# Substitutions in an antibody Fv against a cyanobacterial pleckstrin homology domain protein

The starting design was an antibody Fv, modelled against a bacterial pleckstrin homology domain-containing protein from Cyanophyceae, with its heavy chain (HC) making most of the contact and its light chain (LC) the rest.

Starting design: VH: QVQLVQSGAEVKKPGSSVKVSCKASGGSISDYALGWVRQAPGQGLEWVGSVRAMFGLTNYARKFQGRVTITADKSSNIAYMELTSLRFEDTAVYYCARPQPFTDSRGYPLASAGMDVWGQGTTVTVSS VL: QSALTQPPSASGSPGQSVTISCTGTYNDIGKDNSVSWYQQHAGKVPKLMIFEVNKRPSGVPDRFSGSKSGNTASLTVSGLQAEDEADYYCSSEADSRLSAVFGGGTKLTVL

Target: MNLTLTADTFSVELEPMERFWAFHLGARIDIPRAHIQSVSSTMPPLSWRVLRAPGTGLPWLVAGTFYTELGREFWYITQRDRVLTLDLTSQDYYKRLILTVEDPSAWIAQLQPLL

Backbone model:
């Protein structure tokens, strides 16, 4: 998974295997930086209301499209203690992204000042 | 059609442990949370805890924290509730249950907090 | 200890309406639409009658209805019938952490 930040866009680029596990048709999720409402390095509280659309739920991988009270979310989680959580606007296709990344603190330091 | 079938009645001594099983059929235990509820003789319903098998997440009622372990085996489609250091007041019928699925006003598929499918119950008697 | 408060009993005559209240906190009831109601006949497993405050599962008669105002949810049973005699429990999601709370239950008697 490759994350990039340009002047106006935050992008998530999925490798072919990640697209397969997440049942994601596109290779990229592009988010305008202005649409990022908050960032954190923690898993949000979950309720039993969470349902999955097509995706993968294995002991070591939770990936795909999920529905919550917030709306449609994209998750790609391999380690729960190393996630980047992005809350987006209500007008975005995904209302939240939850992604295991190498260094969540570095991404938060880079993104938080721009919010 | 989803069904939940629980293990049979158990008689246990104080200080021992019990492990109740809940087997799902007609659907996967990975798709929803599975809740555990108990009812002591002549008493109301009491929340014990839950598991969200897909995420490996559990939550336990504060009263049971440290004594209860809830697990799920996705390959066999069986969930378990283990209660340790049994006391006389742990005598109850123990139920597993799963949430009612629905579509919300926005068209999103969600699970309710309400449990629509219940196991038949497992009577656990703690007696010396 | 129940976190939700219900009257311990309620009664009505056949054909009448009975309303059972369920009062909790903002976080348990007022914040969201997680309230459910269960019917339990003696010796039977609980049956879901209402979920999401006011929705009925398939097979539940429309004489069972639910509502909520502030931190109080209500179950209304109209056209009361003898088979409605049972214990009724309210429940809600305590927070978004895979947990629930139950009311203490209400014994409904049909006179």
């Amino acid at each position: 998974m490759n994350l990039t930040l340009t002047a106006d866009t935050f992008s998530v680029e999925l490798e072919p295997m990640e697209r397969f596990w997440a049942f994601h048709l596109g290779a990229r999720i592009d988010i305008p930086r202005a649409h990022i409402q908050s960032v954190s390095s923690t898993m949000p509280p979950l309720s039993w209301r969470v349902l999955r659309a097509p995706g993968t739920g294995l002991p070591w991988l939770v990936a795909g499209t999920f529905y919550t009270e917030l709306g449609r979310e994209f998750w790609y989680i391999t380690q729960r203690d190393r996630v980047l959580t992005l809350d987006l606007t209500s007008q975005d296709y995904y209302k939240r992204l939850i992604l295991t990344v190498e260094d969540p603190s570095a991404w938060i330091a880079q993104l938080q000042p721009l919010l | 059609q989803v069904q939940l079938v629980q293990s049979g009645a158990e008689v246990k001594k104080p200080g021992s442990s019990v492990k109740v099983s809940c087997k799902a059929s007609g659907g996967s235990i990975s798709d929803y949370a599975l809740g555990w509820v108990r009812q002591a003789p002549g008493q109301g319903l009491e929340w014990v805890g839950s598991v969200r098998a897909m995420f490996g997440l559990t939550n336990y009622a504060r009263k049971f924290q440290g004594r209860v372990t809830i697990t799920a085996d996705k390959s066999s489609n069986i969930a378990y509730m283990e209660l340790t250091s049994l006391r006389f007041e742990d005598t109850a019928v123990y139920y597993c249950a799963r949430p009612q699925p629905f579509t919300d006003s926005r068209g999103y598929p969600l699970a309710s907090a309400g449990m629509d499918v219940w196991g038949q119950g497992t009577t656990v008697t703690v007696s010396s | 200890q129940s976190a939700l408060t219900q009257p311990p009993s309620a009664s009505g005559s056949p054909g009448q309406s009975v309303t059972i209240s369920c009062t909790g906190t903002y976080n348990d009831i007022g914040k969201d639409n997680s309230v459910s109601w269960y019917q339990q006949h003696a010796g039977k497993v609980p049956k879901l009658m209402i979920f999401e405050v006011n929705k009925r599962p398939s097979g539940v008669p429309d004489r069972f209805s639910g509502s909520k105002s502030g931190n109080t949810a209500s179950l209304t049973v109209s056209g009361l019938q003898a088979e409605d005699e049972a214990d009724y429990y309210c429940s809600s999601e305590a927070d978004s952490r895979l947990s629930a709370v139950f009311g203490g239950g209400t014994k409904l008697t049909v006179l």

Numbering is sequential along each chain, and binder residues carry HC or LC. In CDR-H2, HC M54 and HC F55 covered a hydrophobic patch that included target L46, V50, V62, F66 and W75. CDR-H3 lay against target R49, L51 and Y67, and LC L98 met target W48. Salt bridges joined HC D31 to target R52, and LC E52 and LC E93 to target R49.

Both the structures and the effects on binding were a prediction model's estimates, presumably reasonable but never measured.

## Candidate 1: HC R52->Y

When HC R52->Y was made, predicted binding went up. This CDR-H2 position kept its hydrogen bond to the backbone of target V50, and tyrosine added packing against the valine. An aromatic ring with a polar tip probably suited this hydrophobic edge better than a charge. Elsewhere, LC S99 gained a backbone hydrogen bond to target W48, and LC E93 lost its salt bridge. This became the working design.

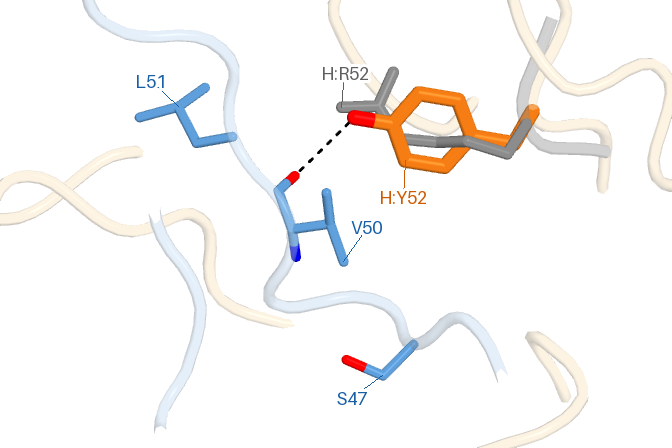
HC R52->Y beside target S47, V50 and L51, with the old side chain gray, the new one orange and target residues blue. Here and below, any dashes link polar atoms that lie close in one sampled model; a bond that most other predictions lack is treated as absent in the text.

## Candidate 2: HC Y52->S and LC S99->G

Carrying HC Y52->S and LC S99->G, the binder was predicted to bind less well than the working design. Serine lost both interactions with target V50, and glycine in CDR-L3 lost the hydrogen bond to target W48. The LC E52 salt bridge also disappeared. The smaller residues probably left the target loop less supported, though their effects were not separated. Neither was kept.

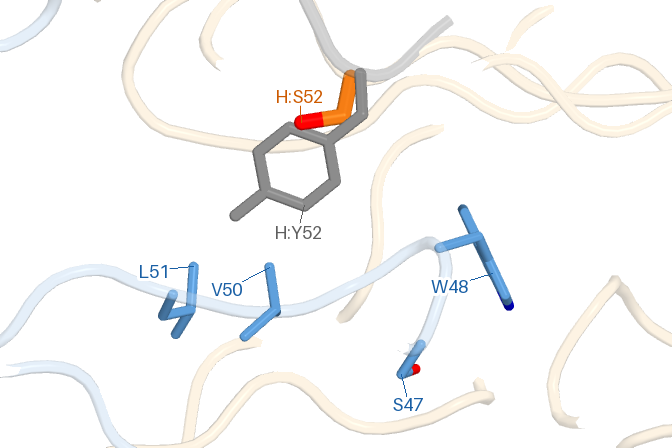
HC Y52->S with target S47, W48, V50 and L51.

## Candidate 3: HC A53->S

The HC A53->S variant was assessed next, and its computed binding was on par with the working design's. Neither residue made steady target contact from this CDR-H2 position, so the hydroxyl apparently had little to offer. Alanine stayed.

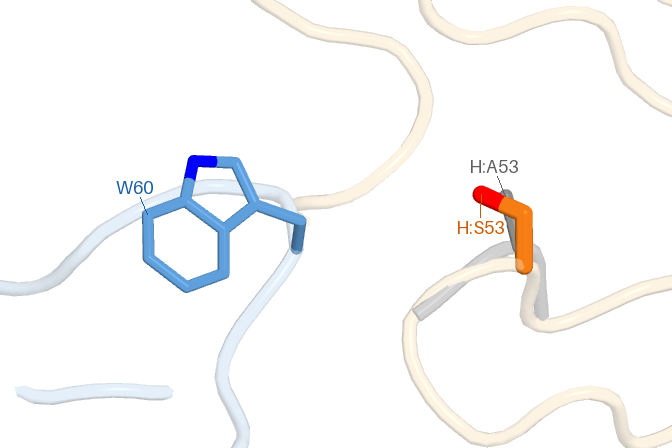
HC A53->S with target W60.

## Candidate 4: LC L98->N

With LC L98->N, predicted binding stayed put. Asparagine preserved this CDR-L3 position's contact with target S47 and added hydrogen bonds to the backbone of target L46 and W48. Among other shifts, the LC E93 salt bridge returned, while LC S99 lost its bond to target W48. Gains and losses may have cancelled, and leucine was retained.

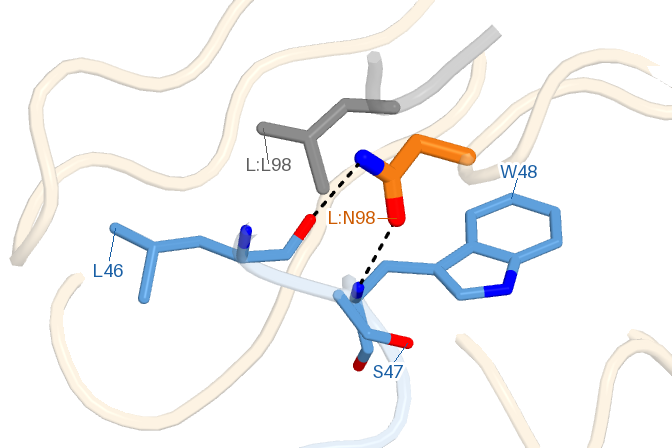
LC L98->N with target L46, S47 and W48.

## Candidate 5: HC A53->P and LC S99->T

Bearing HC A53->P and LC S99->T, the binder was essentially unchanged in modelled binding. Proline, like alanine, found no lasting target contact. Threonine preserved the backbone hydrogen bond to target W48, as might be expected of a conservative exchange. Neither was carried forward.

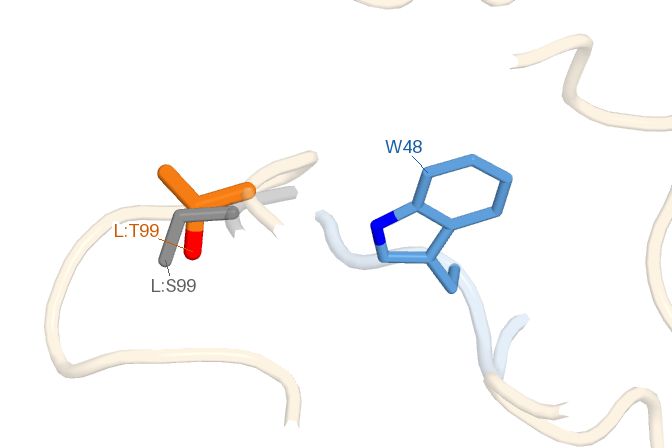
LC S99->T with target W48.

## Candidate 6: HC G35->R and HC F55->V

For the variant with HC G35->R and HC F55->V, predicted binding was far weaker than the working design's. HC F55 had rested against target L46, V50, V62, F66, W75 and R80, while HC G35 in CDR-H1 had grazed target W48. The variant could not be placed reliably, so its contacts were unknown. Valine may have underfilled the patch, or arginine may have crowded a tight space. The pair was dropped.

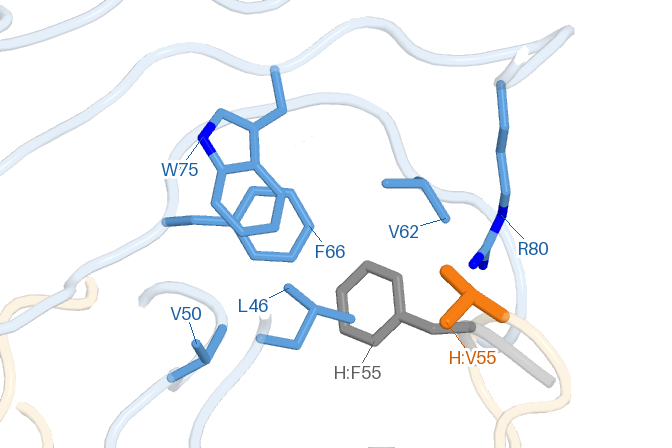
HC F55->V, laid onto the earlier design's pose, with target L46, V50, V62, F66, W75 and R80.

## Candidate 7: LC D95->E

Making LC D95->E left expected binding about where it was. Neither acid engaged the target steadily from CDR-L3. Nearby LC R97 gained packing against target L46 and S47 without evident benefit, and aspartate stayed.

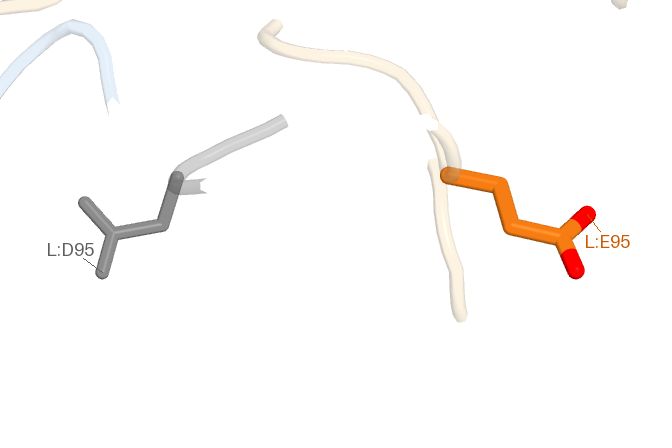
LC D95->E, with the old binder laid onto the new pose and no target residue close enough to draw.

## Candidate 8: LC S34->D

Carrying LC S34->D, the binder roughly matched the working design in predicted binding. Both residues only brushed target R49 from CDR-L1, so the added charge found no salt bridge. LC L98 lost its contact with target S47. The substitution was set aside.

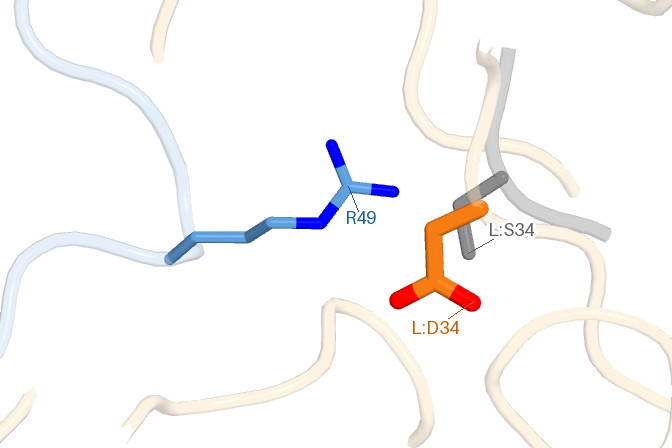
LC S34->D with target R49.

## Candidate 9: HC A113->S and LC R97->P

The next variant combined HC A113->S with LC R97->P, and its computed binding was stronger than the working design's. Serine in CDR-H3 sat against target W48 as alanine had. Proline in CDR-L3 skimmed target P45 and L46, where arginine had skimmed only the leucine, and HC L110 gained contact with target R49. Proline may have steadied its loop, but these small changes did not settle the cause. Both substitutions entered the working design.

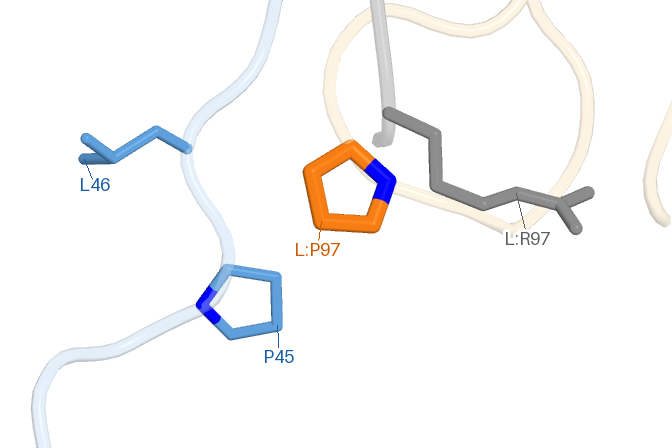
LC R97->P with target P45 and L46.

## Candidate 10: LC D32->Y

When LC D32->Y was introduced, predicted binding went down. Neither residue held a target contact from CDR-L1, and HC D31 gained a salt bridge to target R52, so the contacts did not explain the decline. Aspartate was retained.

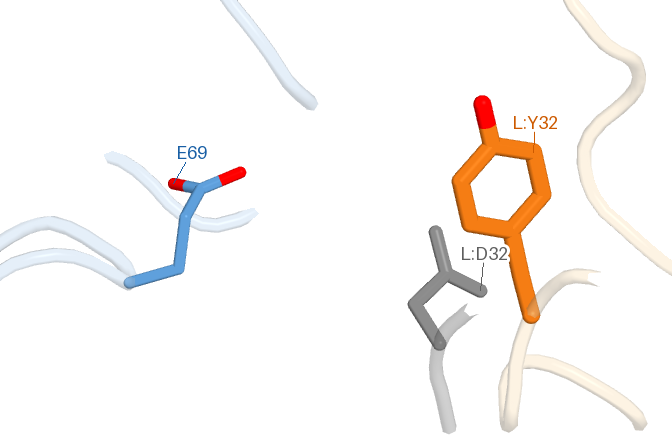
LC D32->Y with target E69.

## Candidate 11: HC S50->W and HC P109->L

With HC S50->W and HC P109->L, the binder fell below the working design in modelled binding. Tryptophan in CDR-H2 still met target W48, and leucine in CDR-H3 added target L51 to proline's contacts with target P54 and Y67. Although other contacts formed, hydrogen bonds from HC R106 to target L70 and from LC S99 to target W48 were lost. The extra bulk may have displaced neighbouring loops. Neither substitution was kept.

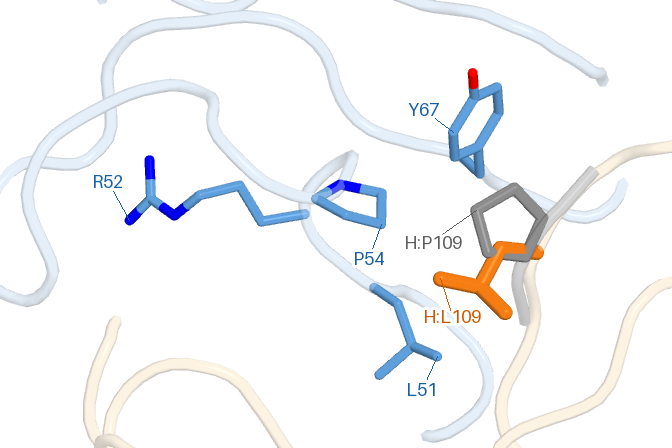
HC P109->L with target L51, R52, P54 and Y67.

## Candidate 12: HC S113->A and LC P97->E

For the variant with HC S113->A and LC P97->E, expected binding was weaker than the working design's. Alanine maintained contact with target W48. Glutamate pressed against target P45 and L46, which proline had only grazed, and hydrogen-bonded to the latter's backbone. This suggested that the serine, the proline or both mattered more than those added contacts, and both stayed.

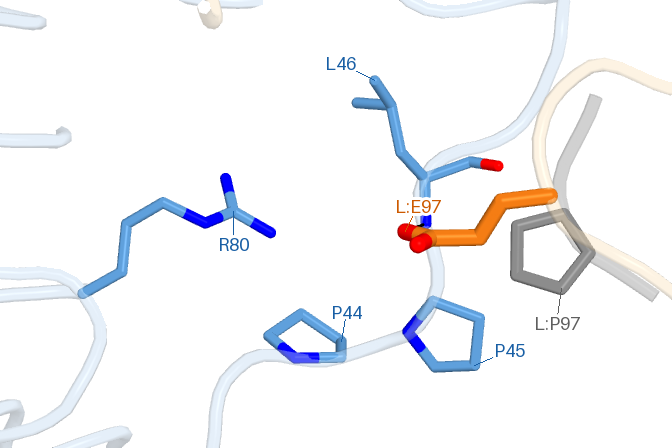
LC P97->E with target P44, P45, L46 and R80.

## Candidate 13: HC Y52->G and LC S99->K

Once HC Y52->G and LC S99->K were made, predicted binding fell sharply. The replaced residues had hydrogen-bonded to target V50 and W48, respectively, and no dependable pose emerged for the variant. Removing the ring may have left a gap, while lysine may have been too long or too charged beside the tryptophan. The pair was discarded.

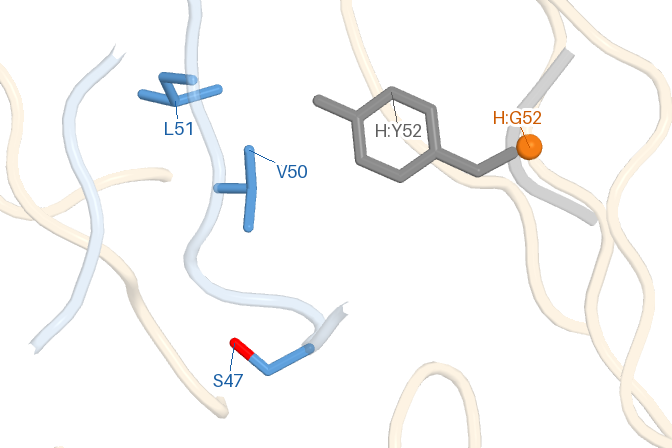
HC Y52->G, laid onto the earlier design's pose, with target S47, V50 and L51.

## Candidate 14: HC G56->D and HC Y108->D

Carrying HC G56->D and HC Y108->D, the binder improved on the working design in predicted binding. Glycine in CDR-H2 had lightly touched target R80, and tyrosine in CDR-H3 had lain against target Y67, G71 and R72. Neither aspartate made steady contact.

Elsewhere, HC D31 gained packing, a salt bridge and a backbone-to-backbone hydrogen bond with target R52, while HC F55 and HC R106 lost some contacts. The binder may have settled differently, with added negative charge suiting an arginine-rich site. The salt bridge alone was an unlikely explanation, since it also appeared in candidates 10 and 12. Both substitutions were carried forward.

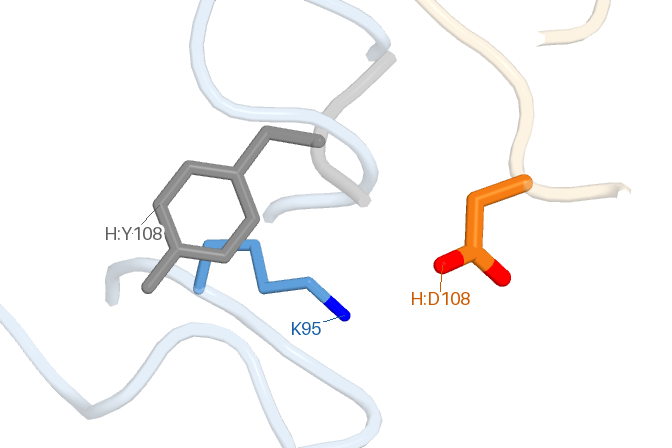
HC Y108->D with target K95, the old binder laid onto the new pose.

## Candidate 15: HC G35->S and HC L57->I

The variant assessed here had HC G35->S and HC L57->I, and its computed binding was weaker than the working design's. Serine made fuller contact with target W48 than glycine had, but HC P99 lost its own contact there. Isoleucine in CDR-H2 met target L46 as leucine had. Crowding around the tryptophan was plausible, though isoleucine's branching could also have mattered. Neither was adopted.

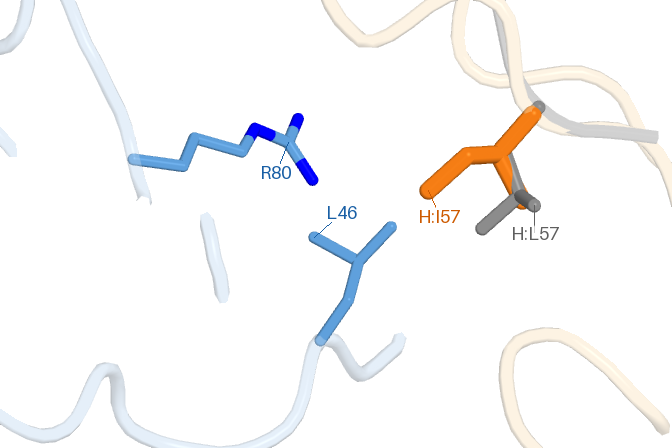
HC L57->I with target L46 and R80.

## The resulting design

Candidate 14 was the overall best, with far stronger predicted binding than the start and a confidently modelled interface. It carried HC R52->Y, HC G56->D, HC Y108->D, HC A113->S and LC R97->P.

Final design: VH: QVQLVQSGAEVKKPGSSVKVSCKASGGSISDYALGWVRQAPGQGLEWVGSVYAMFDLTNYARKFQGRVTITADKSSNIAYMELTSLRFEDTAVYYCARPQPFTDSRGDPLASSGMDVWGQGTTVTVSS VL: QSALTQPPSASGSPGQSVTISCTGTYNDIGKDNSVSWYQQHAGKVPKLMIFEVNKRPSGVPDRFSGSKSGNTASLTVSGLQAEDEADYYCSSEADSPLSAVFGGGTKLTVL

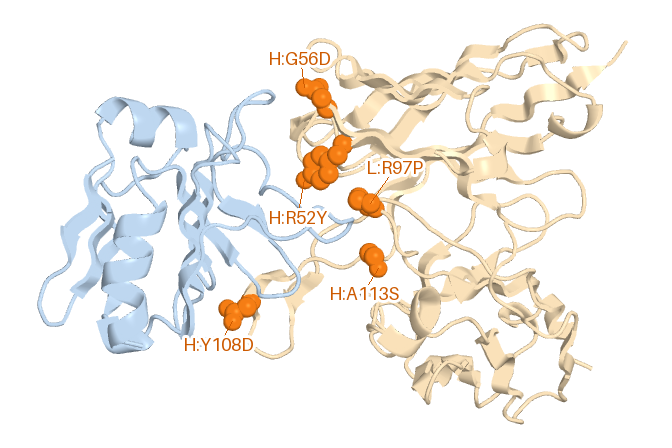
The whole final complex, with the target pale blue, the binder pale orange and side chains that differ from the start as orange spheres.

## What this target wants from a binder

The predictions favored hydrophobic cover over target L46, V50, V62, F66 and W75, supplied by HC Y52, M54, F55 and L57. Tyrosine at HC 52, combining packing with a hydrogen bond, was the only gain traced to a single substitution. Target W48 sat among mostly compact residues, including HC A33, S50, P99 and S113, while HC P101, P109 and A111 lay against target Y67. The polar anchors included HC D31 to target R52, LC E52 to target R49, and serine at LC 99 to target W48, where threonine also appeared acceptable.

HC S113 with LC P97, and HC D56 with HC D108, were favored as pairs. The predictions argued against tyrosine at LC 32, and against paired substitutions that shrank HC 52 or 55 or enlarged HC 35 or 50 beside target W48. Overall, they favored keeping the CDR-H2 aromatics and leaving room for that tryptophan over simply adding contacts.